A nanobody against a ricin B lectin domain protein

The surface this nanobody covers belongs to a ricin B lectin domain-containing protein from Aspergillaceae. It combines hydrophobic side chains on several strands with loops carrying both acidic and basic residues. All structures and binding effects described here are computed, and none has been measured.

Target: MMRSYLLAGLFAALCTPTYGLVFHDRLTQEVDGSKLSVLHGVDAETSVKFGSRTDSQTAGWKFDTDGYSDDQAIITPLSSSSTLACAVGSKCKLDLDGHPQVYRVTRVDQTNPIFTLQDVETSLYVSRSSDLNLELTEEQSDSTHFQLEKITGNDA

Starting nanobody: QVQLVETGGGLVQAGGSLRLSCAASGRTSDIYSIAWFRQAPGTEREFVALIVSEDNIAYADSVKGRFVISRDNDKNMAYLQMNSLKSEDTAIYYCGASKDTSSFLGRYPDNYDYWGQGTQVTVSS

The two are predicted to dock like this:
Amino acid sequence: MMRSYLLAGLFAALCTPTYGLVFHDRLTQEVDGSKLSVLHGVDAETSVKFGSRTDSQTAGWKFDTDGYSDDQAIITPLSSSSTLACAVGSKCKLDLDGHPQVYRVTRVDQTNPIFTLQDVETSLYVSRSSDLNLELTEEQSDSTHFQLEKITGNDA
Amino acid sequence: QVQLVETGGGLVQAGGSLRLSCAASGRTSDIYSIAWFRQAPGTEREFVALIVSEDNIAYADSVKGRFVISRDNDKNMAYLQMNSLKSEDTAIYYCGASKDTSSFLGRYPDNYDYWGQGTQVTVSS
Repeated sequence: MMRSYLLAGLFAALCTPTYGLVFHDRLTQEVDGSKLSVLHGVDAETSVKFGSRTDSQTAGWKFDTDGYSDDQAIITPLSSSSTLACAVGSKCKLDLDGHPQVYRVTRVDQTNPIFTLQDVETSLYVSRSSDLNLELTEEQSDSTHFQLEKITGNDA
Repeated sequence: QVQLVETGGGLVQAGGSLRLSCAASGRTSDIYSIAWFRQAPGTEREFVALIVSEDNIAYADSVKGRFVISRDNDKNMAYLQMNSLKSEDTAIYYCGASKDTSSFLGRYPDNYDYWGQGTQVTVSS
């Protein structure tokens, strides 16, 4: 049976492409008893580093899964179209031209909202570096475990 | 303070369609996002679809292209149109509502403050 192809109109409406699959989160880690957020654009337009600020304009990130698997996203500052770009051997930065780099977002704790971010092409983990930047690493550690914190309606 | 009630479940042949409804009552102004989850026996609740607005919708990969979530805030309703149903879609379907903004956590049950009692969907082969 043709599955209700009358439904070409209905099927088109029912198969309407998903709209922007954008999630808004802060990325945090506990570092020596303090909660730090991943900040964008603080020291320089392309900078990405940990700090104590929590305002959405500097700590808010968009996770856009449109066109990818439901656990894969490009990651962009809430306030811009630049993208998180992590190259092997270098600290992560913002790509101001917005070239996509896709990350697999995986939950690693059943109780707390703790996730890893893996570059899909290399399978390397986004990690906190000793100088509080972001870098890619081969192995999971506490430095690769990020808490995703919701952005409330007041900040969005 | 918010009550959710699912309706529209039932028995359907593979390839068929169903439309689920989630009616919200109480302090519905507190609802920011609405989602559908499903649970088959012996499994955990599985994310199906999430809606914040017409421009902010997410689907599980297993239902993309077959299911459509929508929302009518004036009527405090959310809907899940399910097409091309398969036997693996058989489950109890739950709607959940959250007071929080969009979050990647919206794909996980612990994001939701309110739940309905569920409605059974059974897809026969």

Numbering is sequential along each chain, with no antibody scheme. Each design modifies the template, the best binder so far, and is compared with it.

1. With Asn111 to Asp in CDR3, the binder is predicted to bind the target far less readily. Asn111 hydrogen-bonds to the target's Lys150, so an acid might seem suitable, but the variant has no reliable pose. Perhaps another negative charge is unwelcome near the binder's Asp100 and Asp110.

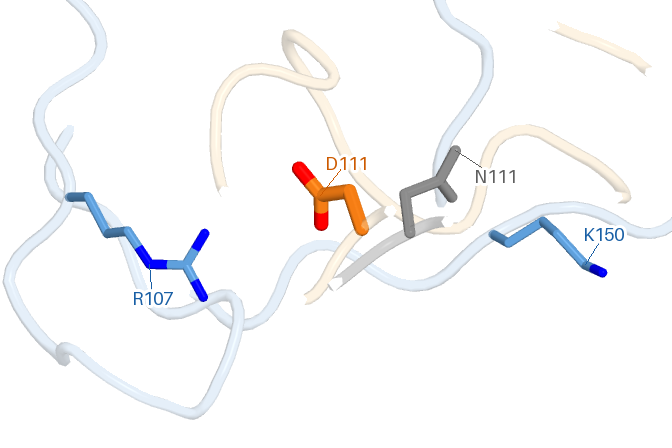
Asn111 to Asp near target Arg107 and Lys150, with the old side chain gray, the new one orange and target residues blue. In every panel, a dashed line is a polar contact in that particular model; the discussion ignores those that don't recur across predictions.

2. Once Arg107 to Lys is introduced in CDR3, predicted binding is neither tighter nor weaker. Both side chains lie against target Phe23 and Asp70 and hydrogen-bond to the Asp70 backbone. Only arginine forms a salt bridge with Asp70, which therefore seems dispensable. The template keeps arginine.

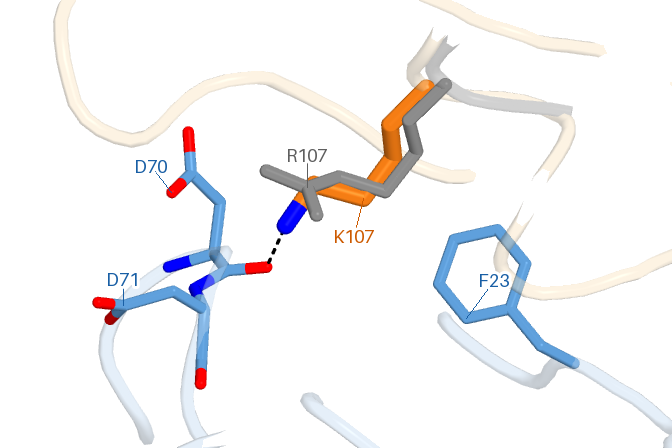
Arg107 to Lys beside target Phe23, Asp70 and Asp71.

3. Phe104 to Val in CDR3 sends modelled binding far below the template's. The ring sits among target Phe23, Phe63, Val105, Phe115 and Leu148, while its backbone hydrogen-bonds to Asp25. The valine variant cannot be placed with confidence, probably because so short a side chain leaves this hydrophobic pocket unfilled.

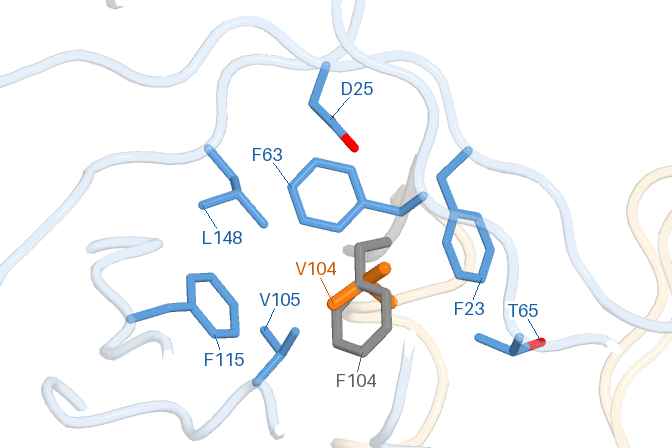
Phe104 to Val among target Phe23, Asp25, Phe63, Thr65, Val105, Phe115 and Leu148.

4. Carrying Tyr59 to His in CDR2, with Leu105 to Ile and Arg107 to Gly in CDR3, the binder is expected to bind far less readily. Tyr59 only grazes target Asp70, but Leu105 rests on target Pro113, Phe115 and Lys150, and glycine cannot supply the side-chain contacts of the binder's Arg107. No dependable pose emerges, and the three effects cannot be separated.

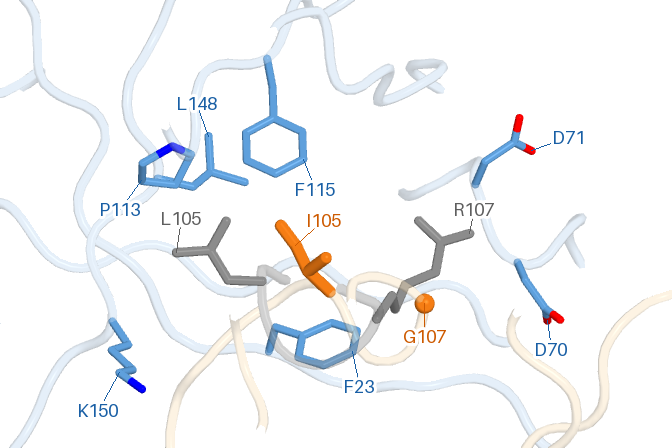
Leu105 to Ile and Arg107 to Gly, with target Phe23, Asp70, Pro113, Phe115 and Lys150.

5. Once Leu50 to Ile and Asp55 to Asn enter CDR2 and Leu105 to Pro enters CDR3, the binder becomes weaker in the prediction. Leu50 lies against target Phe23, while Asp55 brushes Tyr19 and Gly20. Proline could bend CDR3 and forfeit leucine's hydrophobic contacts, but the pose is uncertain and no single swap can be blamed.

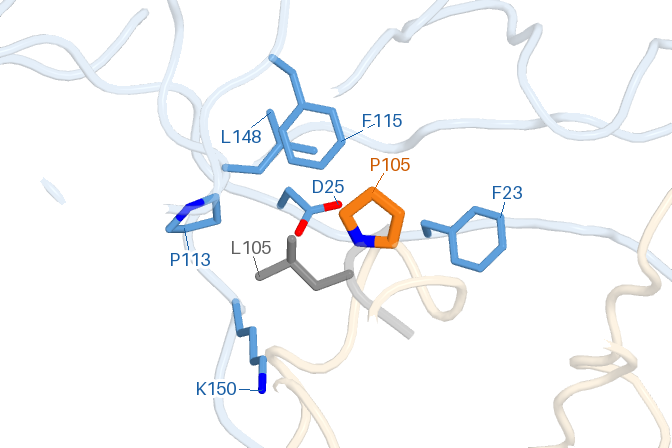
Leu105 to Pro, laid onto the earlier pose near target Pro113, Phe115 and Lys150.

6. Asn56 to Ser in CDR2 with Thr101 to Asn in CDR3 raises predicted binding. Asn56 hydrogen-bonds to the backbone of target Val22, whereas serine only skims Tyr19 and Leu21. Thr101 bonds to the target's Ile151 backbone and touches residues 151 to 153, whereas asparagine holds no steady contact. The binder's Leu50 also leaves Phe23, but its Ile57 gains a backbone-to-backbone hydrogen bond with target Leu21, which may outweigh these losses. Both swaps enter the template.

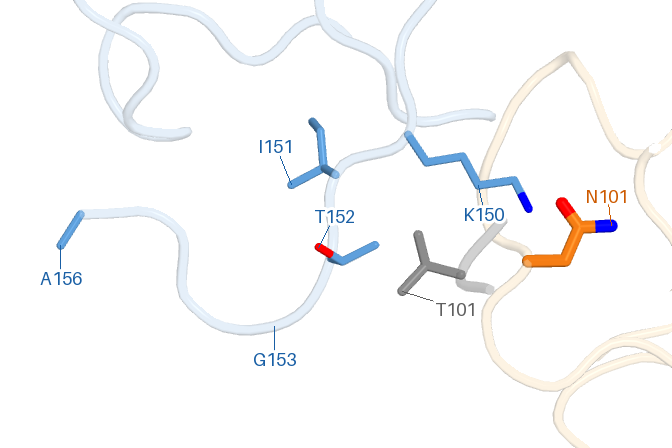
Thr101 to Asn beside target Lys150, Ile151, Thr152 and Gly153.

7. Given Asp55 to Met and Ile57 to Tyr in CDR2, plus Ser103 to Asp in CDR3, the binder is predicted to bind far less readily. In the template, Asp55 leans on target Tyr19, Ile57 pairs with Leu21, and Ser103 hydrogen-bonds to Asp25 and touches Lys150. The variant finds no convincing pose. An acid facing target Asp25 could be repelled, though either CDR2 swap may contribute.

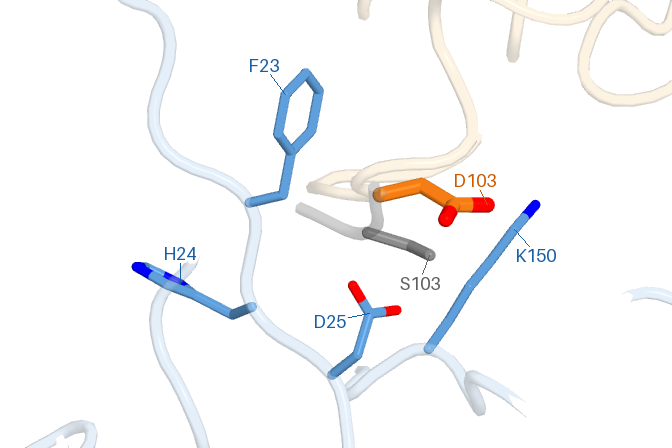
Ser103 to Asp near target Phe23, His24, Asp25 and Lys150.

8. Once CDR3 takes Asp100 to Glu and Tyr108 to Asp, the modelled binder becomes far weaker. Asp100 forms a salt bridge with target Lys150, and Tyr108 lies against the target's Arg107 and Phe115. Glutamate lengthens the first side chain and aspartate removes the second's ring. Either might explain why no trustworthy pose is found.

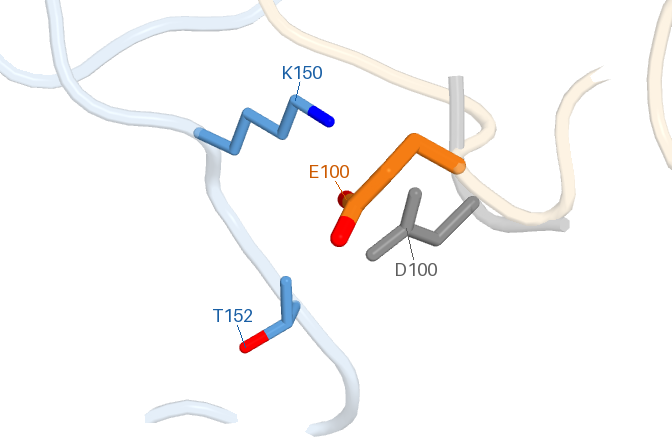
Asp100 to Glu, laid onto the earlier pose near target Lys150 and Thr152.

9. Asp55 to Gly in CDR2 lifts computed binding far above the template's. Aspartate rests against target Tyr19, and glycine hardly reaches it, but the binder's neighbouring Ser56 now settles against target Leu21. Removing the side chain and freeing the backbone may let CDR2 fit this hydrophobic stretch more closely. Gly55 joins the template.

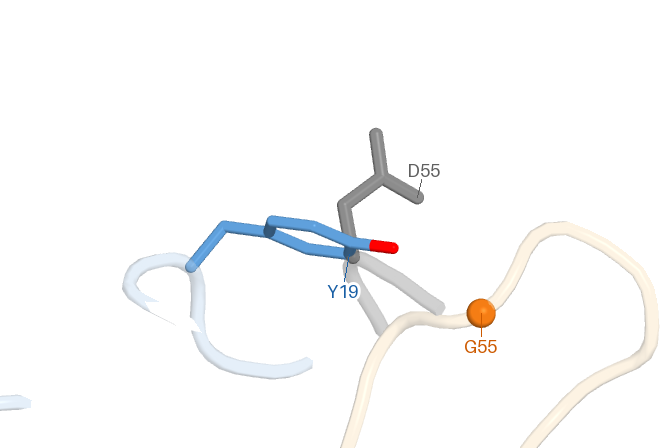
Asp55 to Gly beside target Tyr19, with the old binder laid onto the new pose.

10. With Asp100 to Glu and Asp110 to Thr in CDR3, the binder is expected to bind far less readily. These aspartates form salt bridges with the target's Lys150 and Arg107, respectively. One swap changes the reach of a charge, the other removes a charge, and the model no longer settles on a pose. Glu100 also appears in design 8, but is isolated in neither.

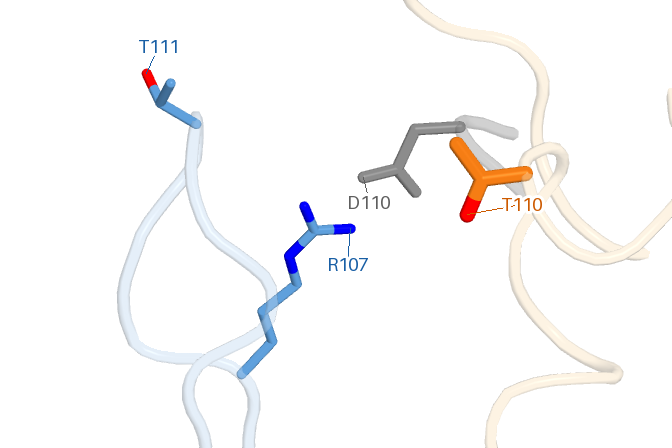
Asp110 to Thr near target Arg107 and Thr111.

11. Once Lys99 to Glu is introduced in CDR3, the binder is predicted to be far weaker. Neither residue steadily touches the target. Elsewhere, the binder's Ile57 loses its bond to Leu21, and its framework Asp61 loses contact with Ser69 and a backbone bond to Asp70. Meanwhile Phe104 gains contact with target Phe63 and Asp71, and Asn111 gains a backbone bond to Lys150. The effect seems indirect, and the contacts do not reveal its cause.

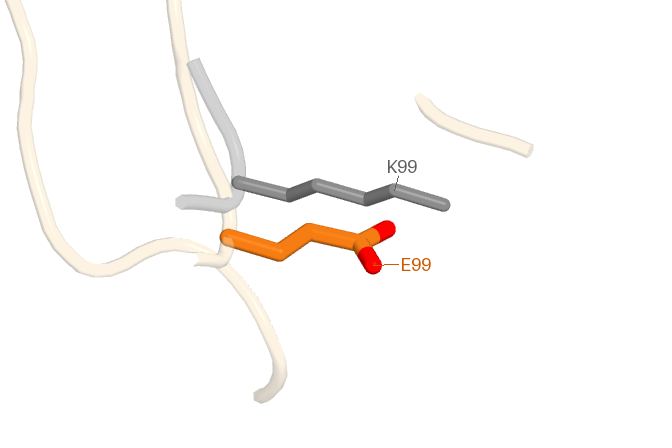
Lys99 to Glu, with no target residue close enough to draw.

12. Asn101 to Thr, Phe104 to Tyr and Arg107 to Lys, all in CDR3, put predicted binding above the template's. Asn101 by now bonds to the target's Ile151 backbone, and threonine does likewise. Tyr104 keeps the ring's pocket contacts and adds target Phe63, which the template's phenylalanine misses. Lys107 retains Phe23 and the Asp70 backbone bond, giving up the salt bridge and packing with Asp70. The binder's Ala58 gains contact with target Leu21. Fuller pocket filling is plausible, but the credit belongs to the set, and all three are carried forward.

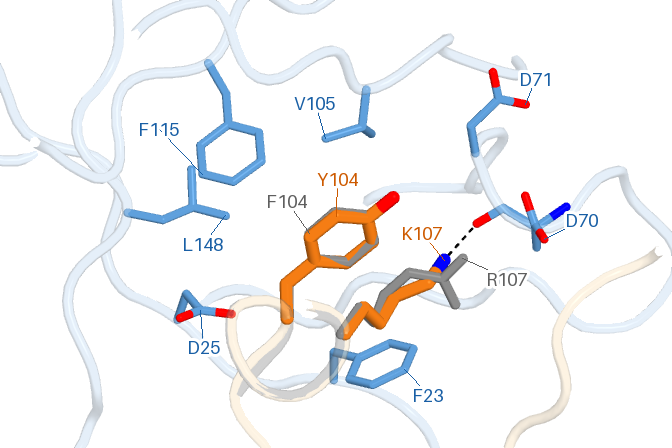
Phe104 to Tyr and Arg107 to Lys, with target Phe23, Asp25, Asp70, Val105, Phe115 and Leu148.

13. Carrying Lys99 to Glu and Asp110 to Glu in CDR3, the binder is predicted to bind about as before. Position 99 still makes no steady contact, and Glu110 preserves the salt bridge to the target's Arg107, so either acid apparently reaches it. The contacts do not explain why Glu99 is tolerated here, unlike in design 11. The template stands.

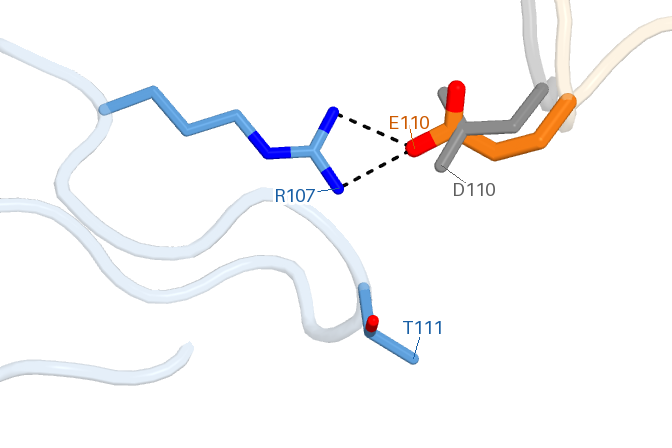
Asp110 to Glu near target Arg107 and Thr111.

14. Once Val52 to Met and Tyr59 to Trp enter CDR2 and Thr101 to Ile enters CDR3, the computed binder becomes far weaker. The pose shifts: residue 52 moves from target Leu21 to Phe23, and residue 59 from the edge of Asp70 onto Tyr19. Ile101 touches target Thr152 and Gly153 but lacks threonine's bond to Ile151. Although the binder's Tyr104 gains a bond to the Asp70 backbone, Ser56 and Ile57 both lose their hold on Leu21. The added bulk may push CDR2 out of position.

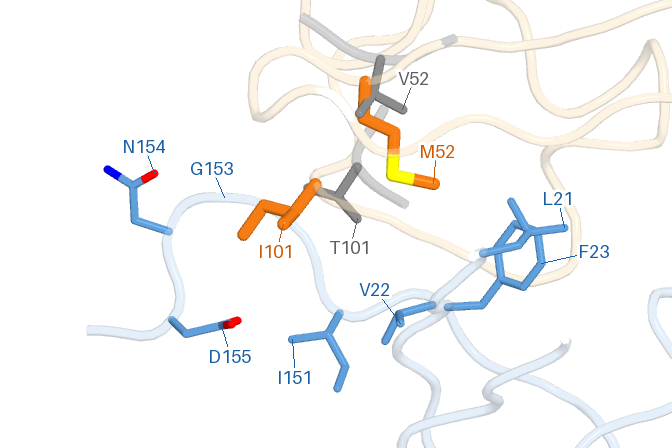
Thr101 to Ile and Val52 to Met, with target Leu21, Val22, Phe23, Ile151 and Gly153.

15. Tyr59 to Arg in CDR2 with Lys99 to Glu in CDR3 leaves predicted binding about level with the template's. Tyrosine grazes target Asp70, and arginine only brushes that residue and Thr18, forming no salt bridge. Glu99 again has no steady partner. Neither swap is kept.

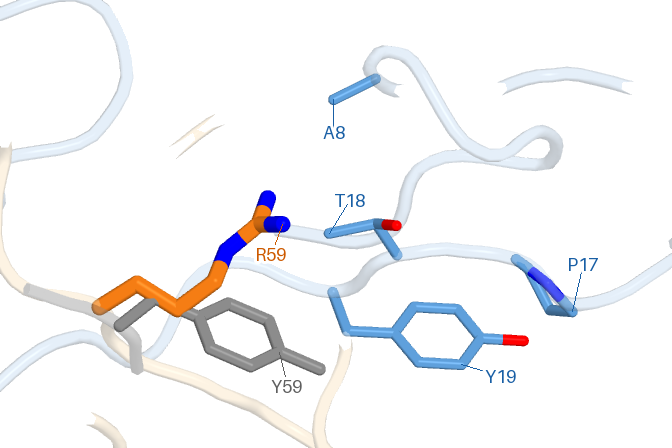
Tyr59 to Arg near target Ala8, Pro17, Thr18 and Tyr19.

The best binder overall is design 12, with a confidently modelled interface and predicted binding far above the start. Its net changes are Asp55 to Gly, Asn56 to Ser, Phe104 to Tyr and Arg107 to Lys, with Thr101 restored.

Final nanobody: QVQLVETGGGLVQAGGSLRLSCAASGRTSDIYSIAWFRQAPGTEREFVALIVSEGSIAYADSVKGRFVISRDNDKNMAYLQMNSLKSEDTAIYYCGASKDTSSYLGKYPDNYDYWGQGTQVTVSS

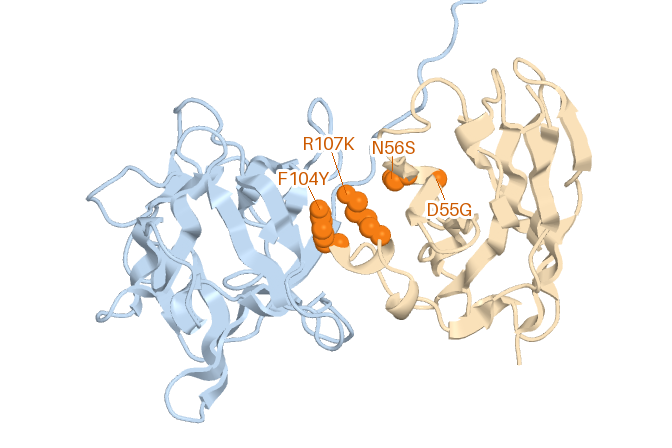
The final complex, target pale blue and binder pale orange, with side chains that differ from the start as orange spheres.

For this target, the predictions favor an aromatic ring at binder position 104, filling the pocket of target Phe23, Phe63, Val105, Phe115 and Leu148, with the binder's Leu105 and Tyr108 covering Phe115. Around this core they favor aspartate at 100 and asparagine at 111 for target Lys150, an acid at 110 for the target's Arg107, serine at 103 for Asp25, and lysine or arginine at 107 for Phe23 and the Asp70 backbone.

In CDR2 they favor glycine at 55 and serine at 56, with Leu50, Val52, Ser56 and Ala58 gathered around target Leu21 and Ile57 bonded to its backbone. The binder's framework Asp61 and Lys64 hold the target loop from Tyr68 to Asp70. The clearest things to avoid are a small side chain at 104 and aspartate at 111. Glutamate at 99 depends on context, while bulkier CDR2 residues, glutamate at 100, an acid at 103 and replacements for Leu105 are suspect only from combined swaps.